Target, SRP19 from Archaea: MSEDRAIVIYPEYFDFNLNRSQGRKVPVNISVKKPNVEEIFGILKNLGSSVKKSQKSHSSNWHSELGSINLFYEGTKVSLLHKIGKELKIIRKTD
Starting binder, a nanobody: QVQLVESGGGVVQPGRSLRLSCAASGSVSRIHTMGWYRQAPGKQRELVASIQVRTGTTNYADSVKGRFTISRDNSKNTMYLQMNSLKPEDTAVYYCYAWTAGRDSSGRRTYPDYWGQGTQVTVSS

Here is the predicted structure of the unmutated complex.
């Protein structure tokens, strides 16, 4: 059976100011200050599968207007999150 | 801030090849991803191929894998799409695309995209 995995990505996953219980999902060395959905969407929209922005925010962050991203991805969520974090560091260095 | 100019479109028979070019000018140092999208009549614009400028990492739509190759010449700020084994279903307007990172006048990070005007590719006997 071959299936795409439905994945939800929250910007909080990459926020170095959050601990893991607050929503961070990657190591701090591939985290950035104030991650946002637009940069993550730009990283992801060229990966092929359907990528859609959403207004749904991470449940632990009521101050956030960050939203989320929904996509289908053939790899694991963990591997995707690490790719995104590494790309975020690259984008922030050339900014 | 970024201008994109496509070339290389045309009319070809099935099974033939075309090479598209996209020349980028302006604030080219801000470009992080370049790519090709296409739009056939009555259909939504779809990603064909993309390339991450700094790493050379590529991505392809399933419908073109093995037939199309994206590449970039960093010294010329030019991206190419080699299209081999063309099929009638490849008929579309092909758009060059660039995704950038910059800042607005208040210093906030922005991630604008830029589009070329498009070049027609027609595959028919």
């Amino acid at each position: 059976m071959s299936e795409d995995r439905a994945i939800v990505i929250y910007p909080e996953y990459f926020d170095f100011n959050l601990n893991r219980s607050q929503g961070r999902k990657v190591p701090v060395n591939i985290s950035v200050k104030k991650p946002n959905v637009e940069e993550i969407f730009g990283i992801l929209k060229n990966l092929g599968s359907s990528v859609k922005k959403s207004q749904k925010s991470h449940s632990s962050n009521w101050h956030s207007e960050l939203g989320s991203i929904n996509l289908f991805y053939e790899g694991t969520k963990v591997s995707l999150l690490h790719k995104i974090g590494k790309e975020l560091k690259i984008i922030r260095k050339t900014d | 801030q970024v201008q994109l100019v496509e070339s290389g479109g045309g009319v070809v028979q099935p099974g033939r090849s075309l090479r598209l070019s996209c020349a980028a000018s302006g604030s080219v140092s801000r470009i992080h991803t370049m790519g090709w999208y296409r739009q056939a009549p009555g259909k939504q614009r779809e990603l064909v191929a993309s390339i991450q400028v700094r790493t050379g990492t590529t991505n392809y739509a399933d419908s073109v894998k093995g037939r199309f190759t994206i590449s970039r010449d960093n010294s010329k700020n030019t991206m190419y799409l080699q299209m081999n084994s063309l099929k009638p279903e490849d008929t579309a307007v092909y758009y060059c695309y660039a995704w950038t990172a910059g800042r607005d006048s208040s210093g906030r990070r922005t991630y604008p995209d830029y589009w070329g005007q498009g070049t027609q590719v027609t595959v028919s006997s």

SRP19 is a protein of the signal recognition particle, where it binds the particle's RNA. The site lies on two stretches of it. One runs from N36 to G48 and is mostly helix, with E38, E39, G42, I43, K45, N46 and L47 facing the binder. The other is the end of a second helix, E87 to K93, followed by the loop residues T94 and D95. Greasy isoleucines therefore sit among charges of both signs. The nanobody meets this surface with all three of its CDR loops, and its residues are numbered sequentially along the chain. Everything here, structures and outcomes alike, comes from computation: the verdicts on binding describe how good an interface looks to a model, and no experiment stands behind them.

Each round mutated the template, meaning the best design so far, and only a design predicted to improve on it became the next template.

The first round combined H32L in CDR1 with N59W in CDR2, and predicted binding was greatly improved. H32 had packed against the target's I91 and T94 and hydrogen-bonded to T94; L32 kept the packing and gave up the bond. N59 had lain against N46 and L47, with its side chain bonded to the backbone of N46. W59 shifted along to L47 and G48 and bonded to the backbone of L47 instead. A likely reason is that larger, greasier side chains covered this surface better, though the round can't divide the credit between them. Both mutations were carried forward.

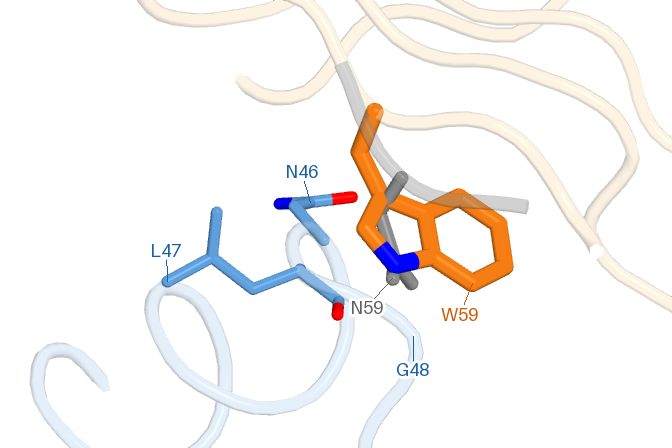
N59W in close-up, with the old side chain in gray, the new one in orange and the target's N46, L47 and G48 in blue. The close-ups each come from a single predicted structure, whose polar contacts are dashed; the text follows the consensus of the predictions, so the two can differ.

Next came R30Y in CDR1 with R54E in CDR2, a pair predicted to weaken binding. R30 had only grazed T94 and D95, and Y30 made no lasting contact at all. R54 had packed on the target's I90 and K93; E54 kept I90 but lost K93. The binder's Y97 picked up a hydrogen bond to N46, which evidently wasn't enough to compensate. Losing the longer arginine side chain may have cost some coverage, but the two changes were never separated.

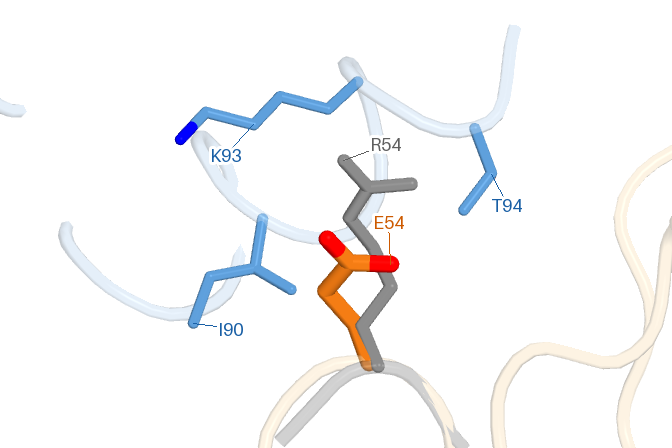
R54E in close-up, with the target's I90, K93 and T94.

The third round paired S29G in CDR1 with R109K, near the end of CDR3. The result was far inferior by the score. Position 29 touched T94 only lightly before and after. R109 had formed a salt bridge with D95 while packing on both D95 and R92, despite sharing R92's positive charge. K109 kept the salt bridge but lost the packing, and Y111 lost its contact with I91. Lysine has the charge without arginine's broad, flat end, which may be why it covered less.

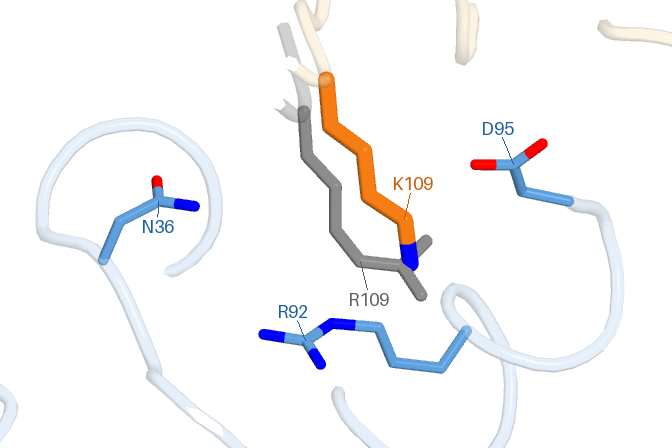
R109K in close-up, with the target's N36, R92 and D95.

S29L and R109Y were then tried together, and predicted binding was again greatly reduced. L29 still only brushed T94. Y109 did the reverse of lysine: it stayed packed on R92 but gave up the salt bridge with D95. An uncharged ring can't replace a positive charge beside an aspartate, which probably counted against it.

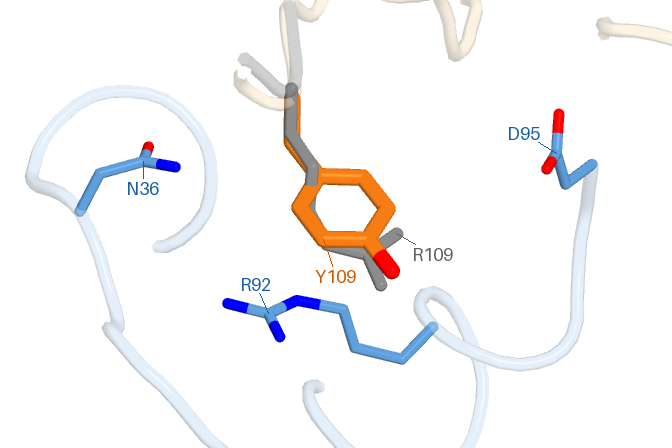
R109Y in close-up, with the target's N36, R92 and D95.

R109W was tested alone, and it too was predicted to weaken binding severely. With no partner mutation, the loss belongs to position 109. The model could no longer place the binder with confidence, so there are no new contacts to read. Tryptophan offers plenty of surface but no charge for D95, which again is a plausible reason.

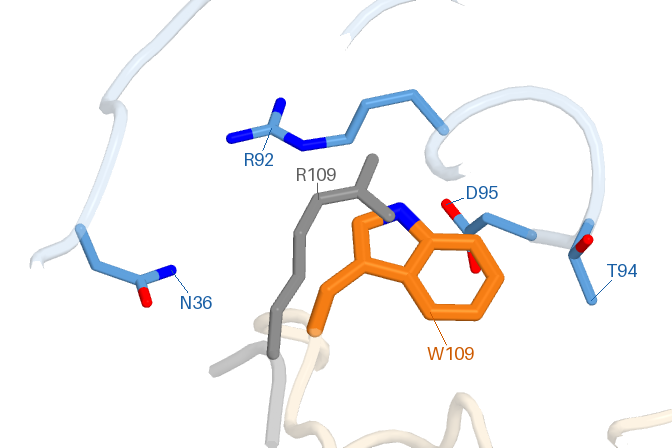
R109W in close-up, with the variant laid onto the earlier design's pose beside the target's N36, R92, T94 and D95.

L32A in CDR1 and R109K in CDR3 made up the following round, which came out far inferior by the score. Neither new residue had a reliable position in the model. L32 had packed on I91 and T94, and alanine is too small to cover the same area, so that may have added to the trouble at 109. The pairing leaves each share unknown.

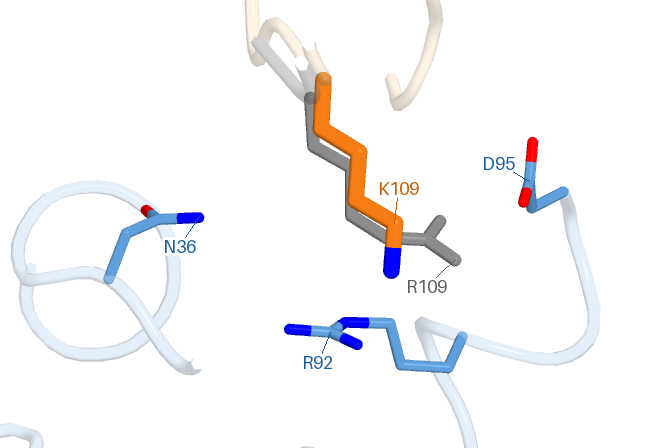
R109K, from the round with L32A, laid onto the earlier design's pose beside the target's N36, R92 and D95.

R109E, on its own, reversed the charge. Predicted binding was greatly reduced, and the model again lost confidence in where the binder sat. Glutamate could in principle attract R92, but it would repel D95, the partner of the original salt bridge. That repulsion is the simplest explanation on offer.

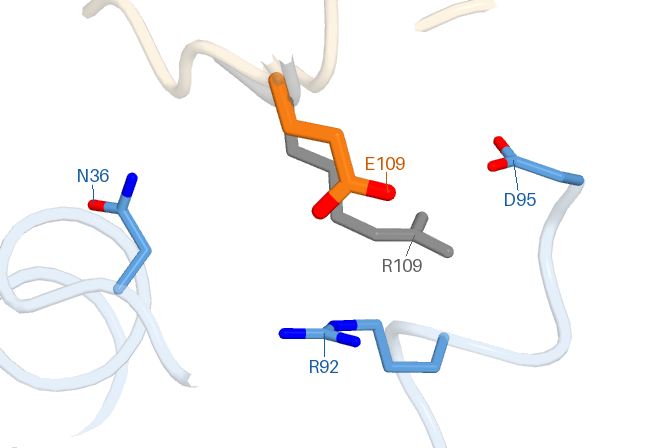
R109E in close-up, with the target's N36, R92 and D95.

Attention moved to T57S in CDR2 and Y111F in CDR3, together predicted to weaken binding, though less drastically. Position 57 had no steady contact with the target in either form. Y111 had packed on E38, E39 and I91 and hydrogen-bonded to E39; F111 kept the two glutamates but lost I91 and the bond. Phenylalanine has no hydroxyl, so it can't make that bond, and this probably mattered. Y97 gained a bond to N46 without rescuing the design.

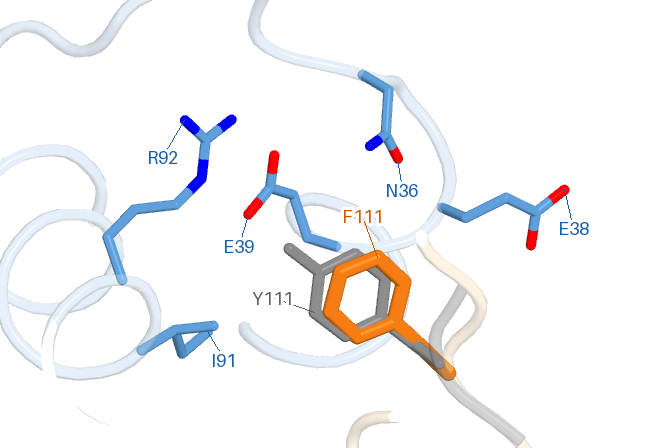
Y111F in close-up, with the target's N36, E38, E39, I91 and R92.

W99Y joined Y111F in the next round, both in CDR3, and the pair was far inferior by the score. W99 had been a broad contact, packing on E39, G42, I43, N46 and I91. With tyrosine there, the model offered no trustworthy placement. Y111F had also featured in the milder loss just before, so the smaller ring at 99 may well have done much of the damage, but that remains an inference across two mixed rounds.

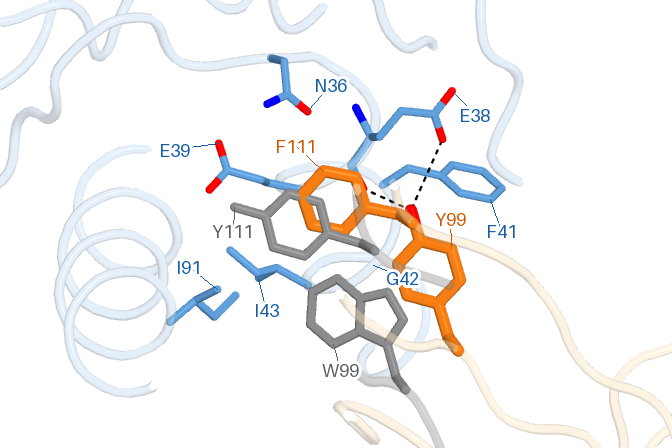
W99Y and Y111F in close-up, with the target's N36, E38, E39, F41, G42, I43 and I91.

D113E, at the end of CDR3, was a single, conservative change, and predicted binding was improved. Both residues formed a salt bridge with the target's K45. Around it, R30 gained a side-chain hydrogen bond to the backbone of D95, and Y97 gained one to N46. Glutamate's extra length may have let the charge pair settle more easily. E113 went into the template.

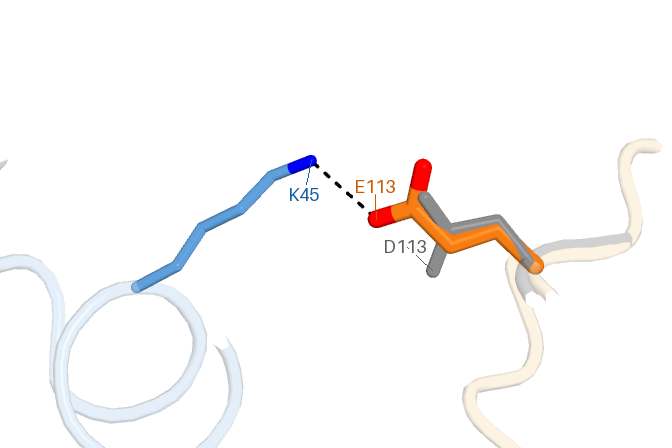
D113E in close-up, with the target's K45.

W59Q revisited one of the first mutations, this time in isolation, and was predicted to weaken binding greatly. W59 had packed on L47 and G48 and bonded to the backbone of L47; Q59 did little more than graze N46 and L47. Nearby, the binder's own L47 and S50 lost their contacts with the target's N46. Glutamine is polar and has no ring, so it likely covered the surface poorly.

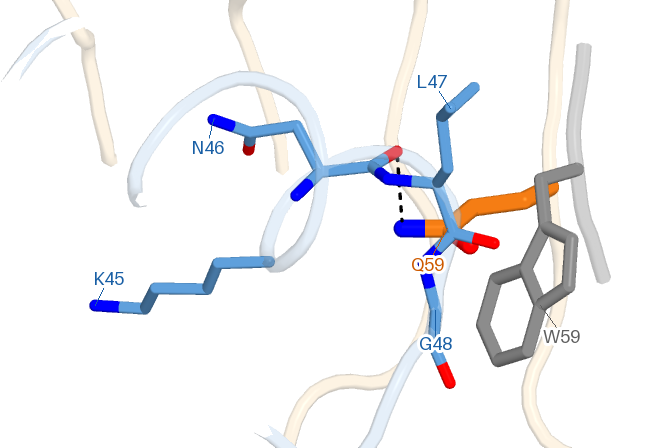
W59Q in close-up, with the target's K45, N46, L47 and G48.

L32W in CDR1 came with Y111S in CDR3, and predicted binding was greatly reduced. No confident arrangement emerged for either residue. Serine keeps a hydroxyl but lacks tyrosine's ring and reach, so it probably couldn't cover E38, E39 and I91 as Y111 had. Whether the bulkier W32 also did harm can't be told from this pair.

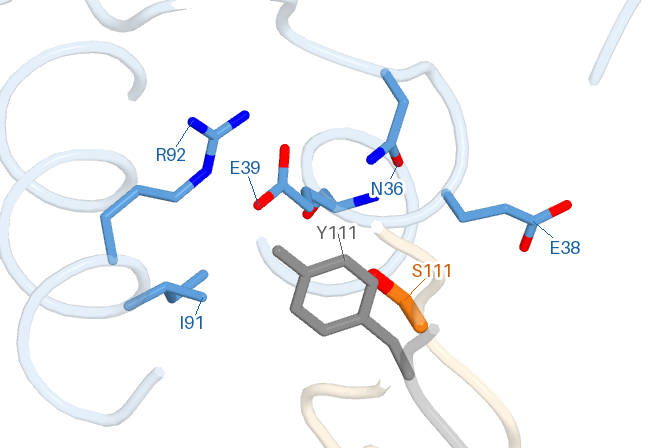
Y111S in close-up, with the target's N36, E38, E39, I91 and R92.

E113W replaced the new glutamate, and predicted binding was essentially unchanged. The salt bridge with K45 disappeared, but W113 packed on K45 and N46 instead, while R30 lost its bond to the backbone of D95. Broad aromatic contact may have roughly paid for the missing charge. With no gain, the template kept E113.

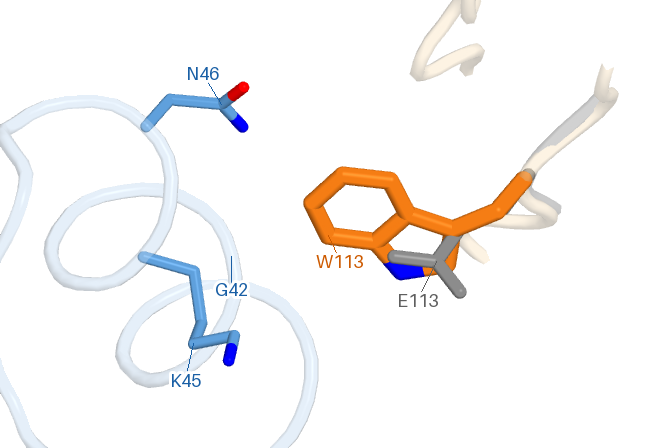
E113W in close-up, with the target's G42, K45 and N46.

L32Y and W59Y put tyrosine in both CDR1 and CDR2, and the design was inferior by the score. On paper Y32 looked busy: it packed on I43, I90 and I91 and bonded to E87, though it left T94. Y59 still packed on L47 and G48 but lost the bond to the backbone of L47, and T55 lost its contact with I90. The smaller ring at 59 may have contributed, yet the contacts don't settle which change was to blame.

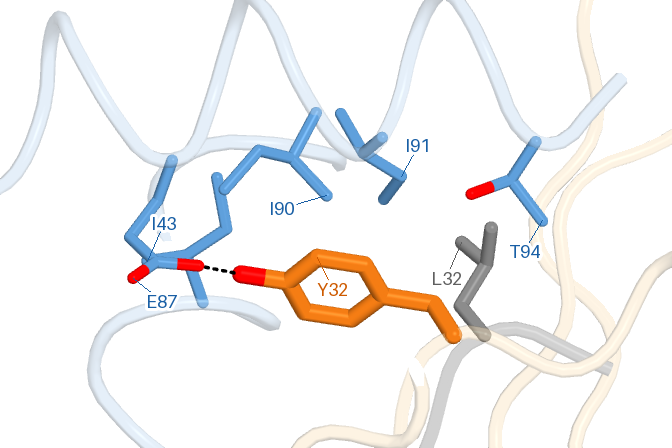
L32Y in close-up, with the target's I43, E87, I90, I91 and T94.

T33F, a lone mutation in CDR1, was predicted to strengthen binding. T33 had touched only N46, whereas F33 packed on N46, L47 and E87. Q52 also came to pack on E87, and R109 added a bond to the backbone of T94. The larger aromatic side chain plausibly filled space that threonine left open. F33 joined the template.

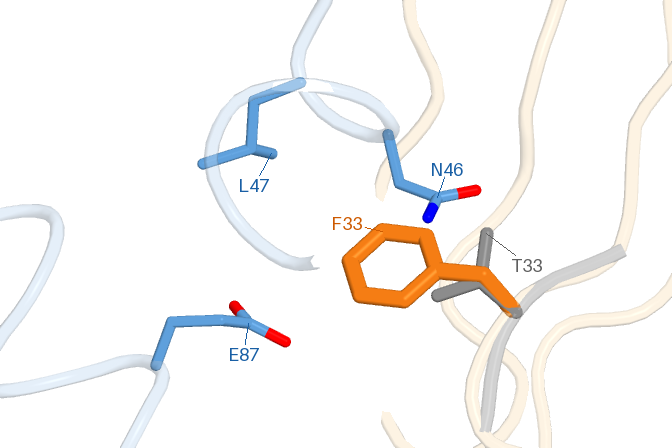
T33F in close-up, with the target's N46, L47 and E87.

R30F and F33A, both in CDR1, were then combined, and predicted binding was reduced. F30 lost the bond to the backbone of D95 and merely skimmed T94 and D95. A33 kept N46 but lost L47 and E87, and the supporting contacts from Q52, A101 and R109 went too. Alanine's small size fits that loss of coverage, though R30F may have played its part.

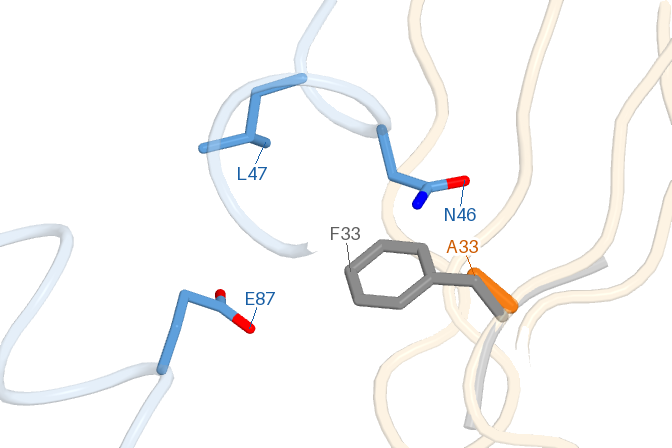
F33A in close-up, with the target's N46, L47 and E87.

That left the design with H32L, T33F, N59W and D113E as the overall best, with predicted binding far better than the starting nanobody's.

Best design: QVQLVESGGGVVQPGRSLRLSCAASGSVSRILFMGWYRQAPGKQRELVASIQVRTGTTWYADSVKGRFTISRDNSKNTMYLQMNSLKPEDTAVYYCYAWTAGRDSSGRRTYPEYWGQGTQVTVSS

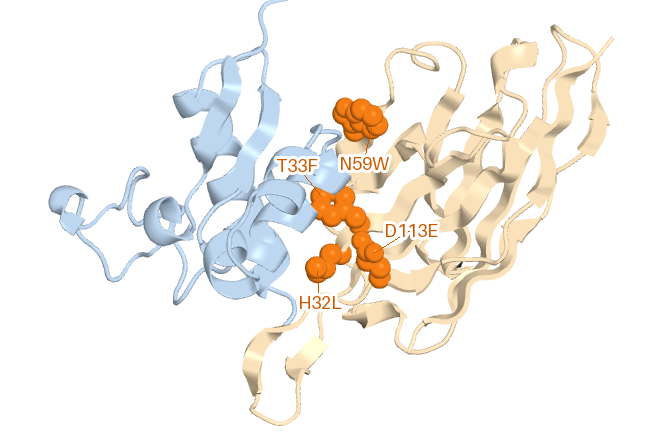
The whole complex, with the target in pale blue, the binder in pale orange and the side chains that differ from the start as orange spheres.

What does this target want from a binder? The predictions favor broad side chains over the helix around N46 and L47. Position 59 did best with tryptophan; glutamine alone was a heavy loss, and tyrosine fell short in a mixed round. Position 33 favored phenylalanine over threonine, and alanine did worse alongside another change.

At the other end, R109 is the clearest requirement. Tryptophan and glutamate each failed badly alone, and lysine and tyrosine failed in company. The best reading is that D95 wants a positive charge there and R92 wants a broad surface, and only arginine supplied both. Near K45, position 113 was more forgiving: glutamate beat aspartate, and tryptophan matched it.

Other lessons are more tentative, because the mutations came in pairs. Tyrosine at 111, with both ring and hydroxyl, suits E39 and I91, and tryptophan at 99 suits the patch around I43. Leucine at 32 looks like a sound fit for I91 and T94, since alanine, tryptophan and tyrosine all appeared in losing pairs. Keeping arginine at 30 and 54 also seems prudent. Above all, avoid shrinking the large contact residues or removing the positive charge that faces D95, and don't take a longer list of contacts as proof of a better binder.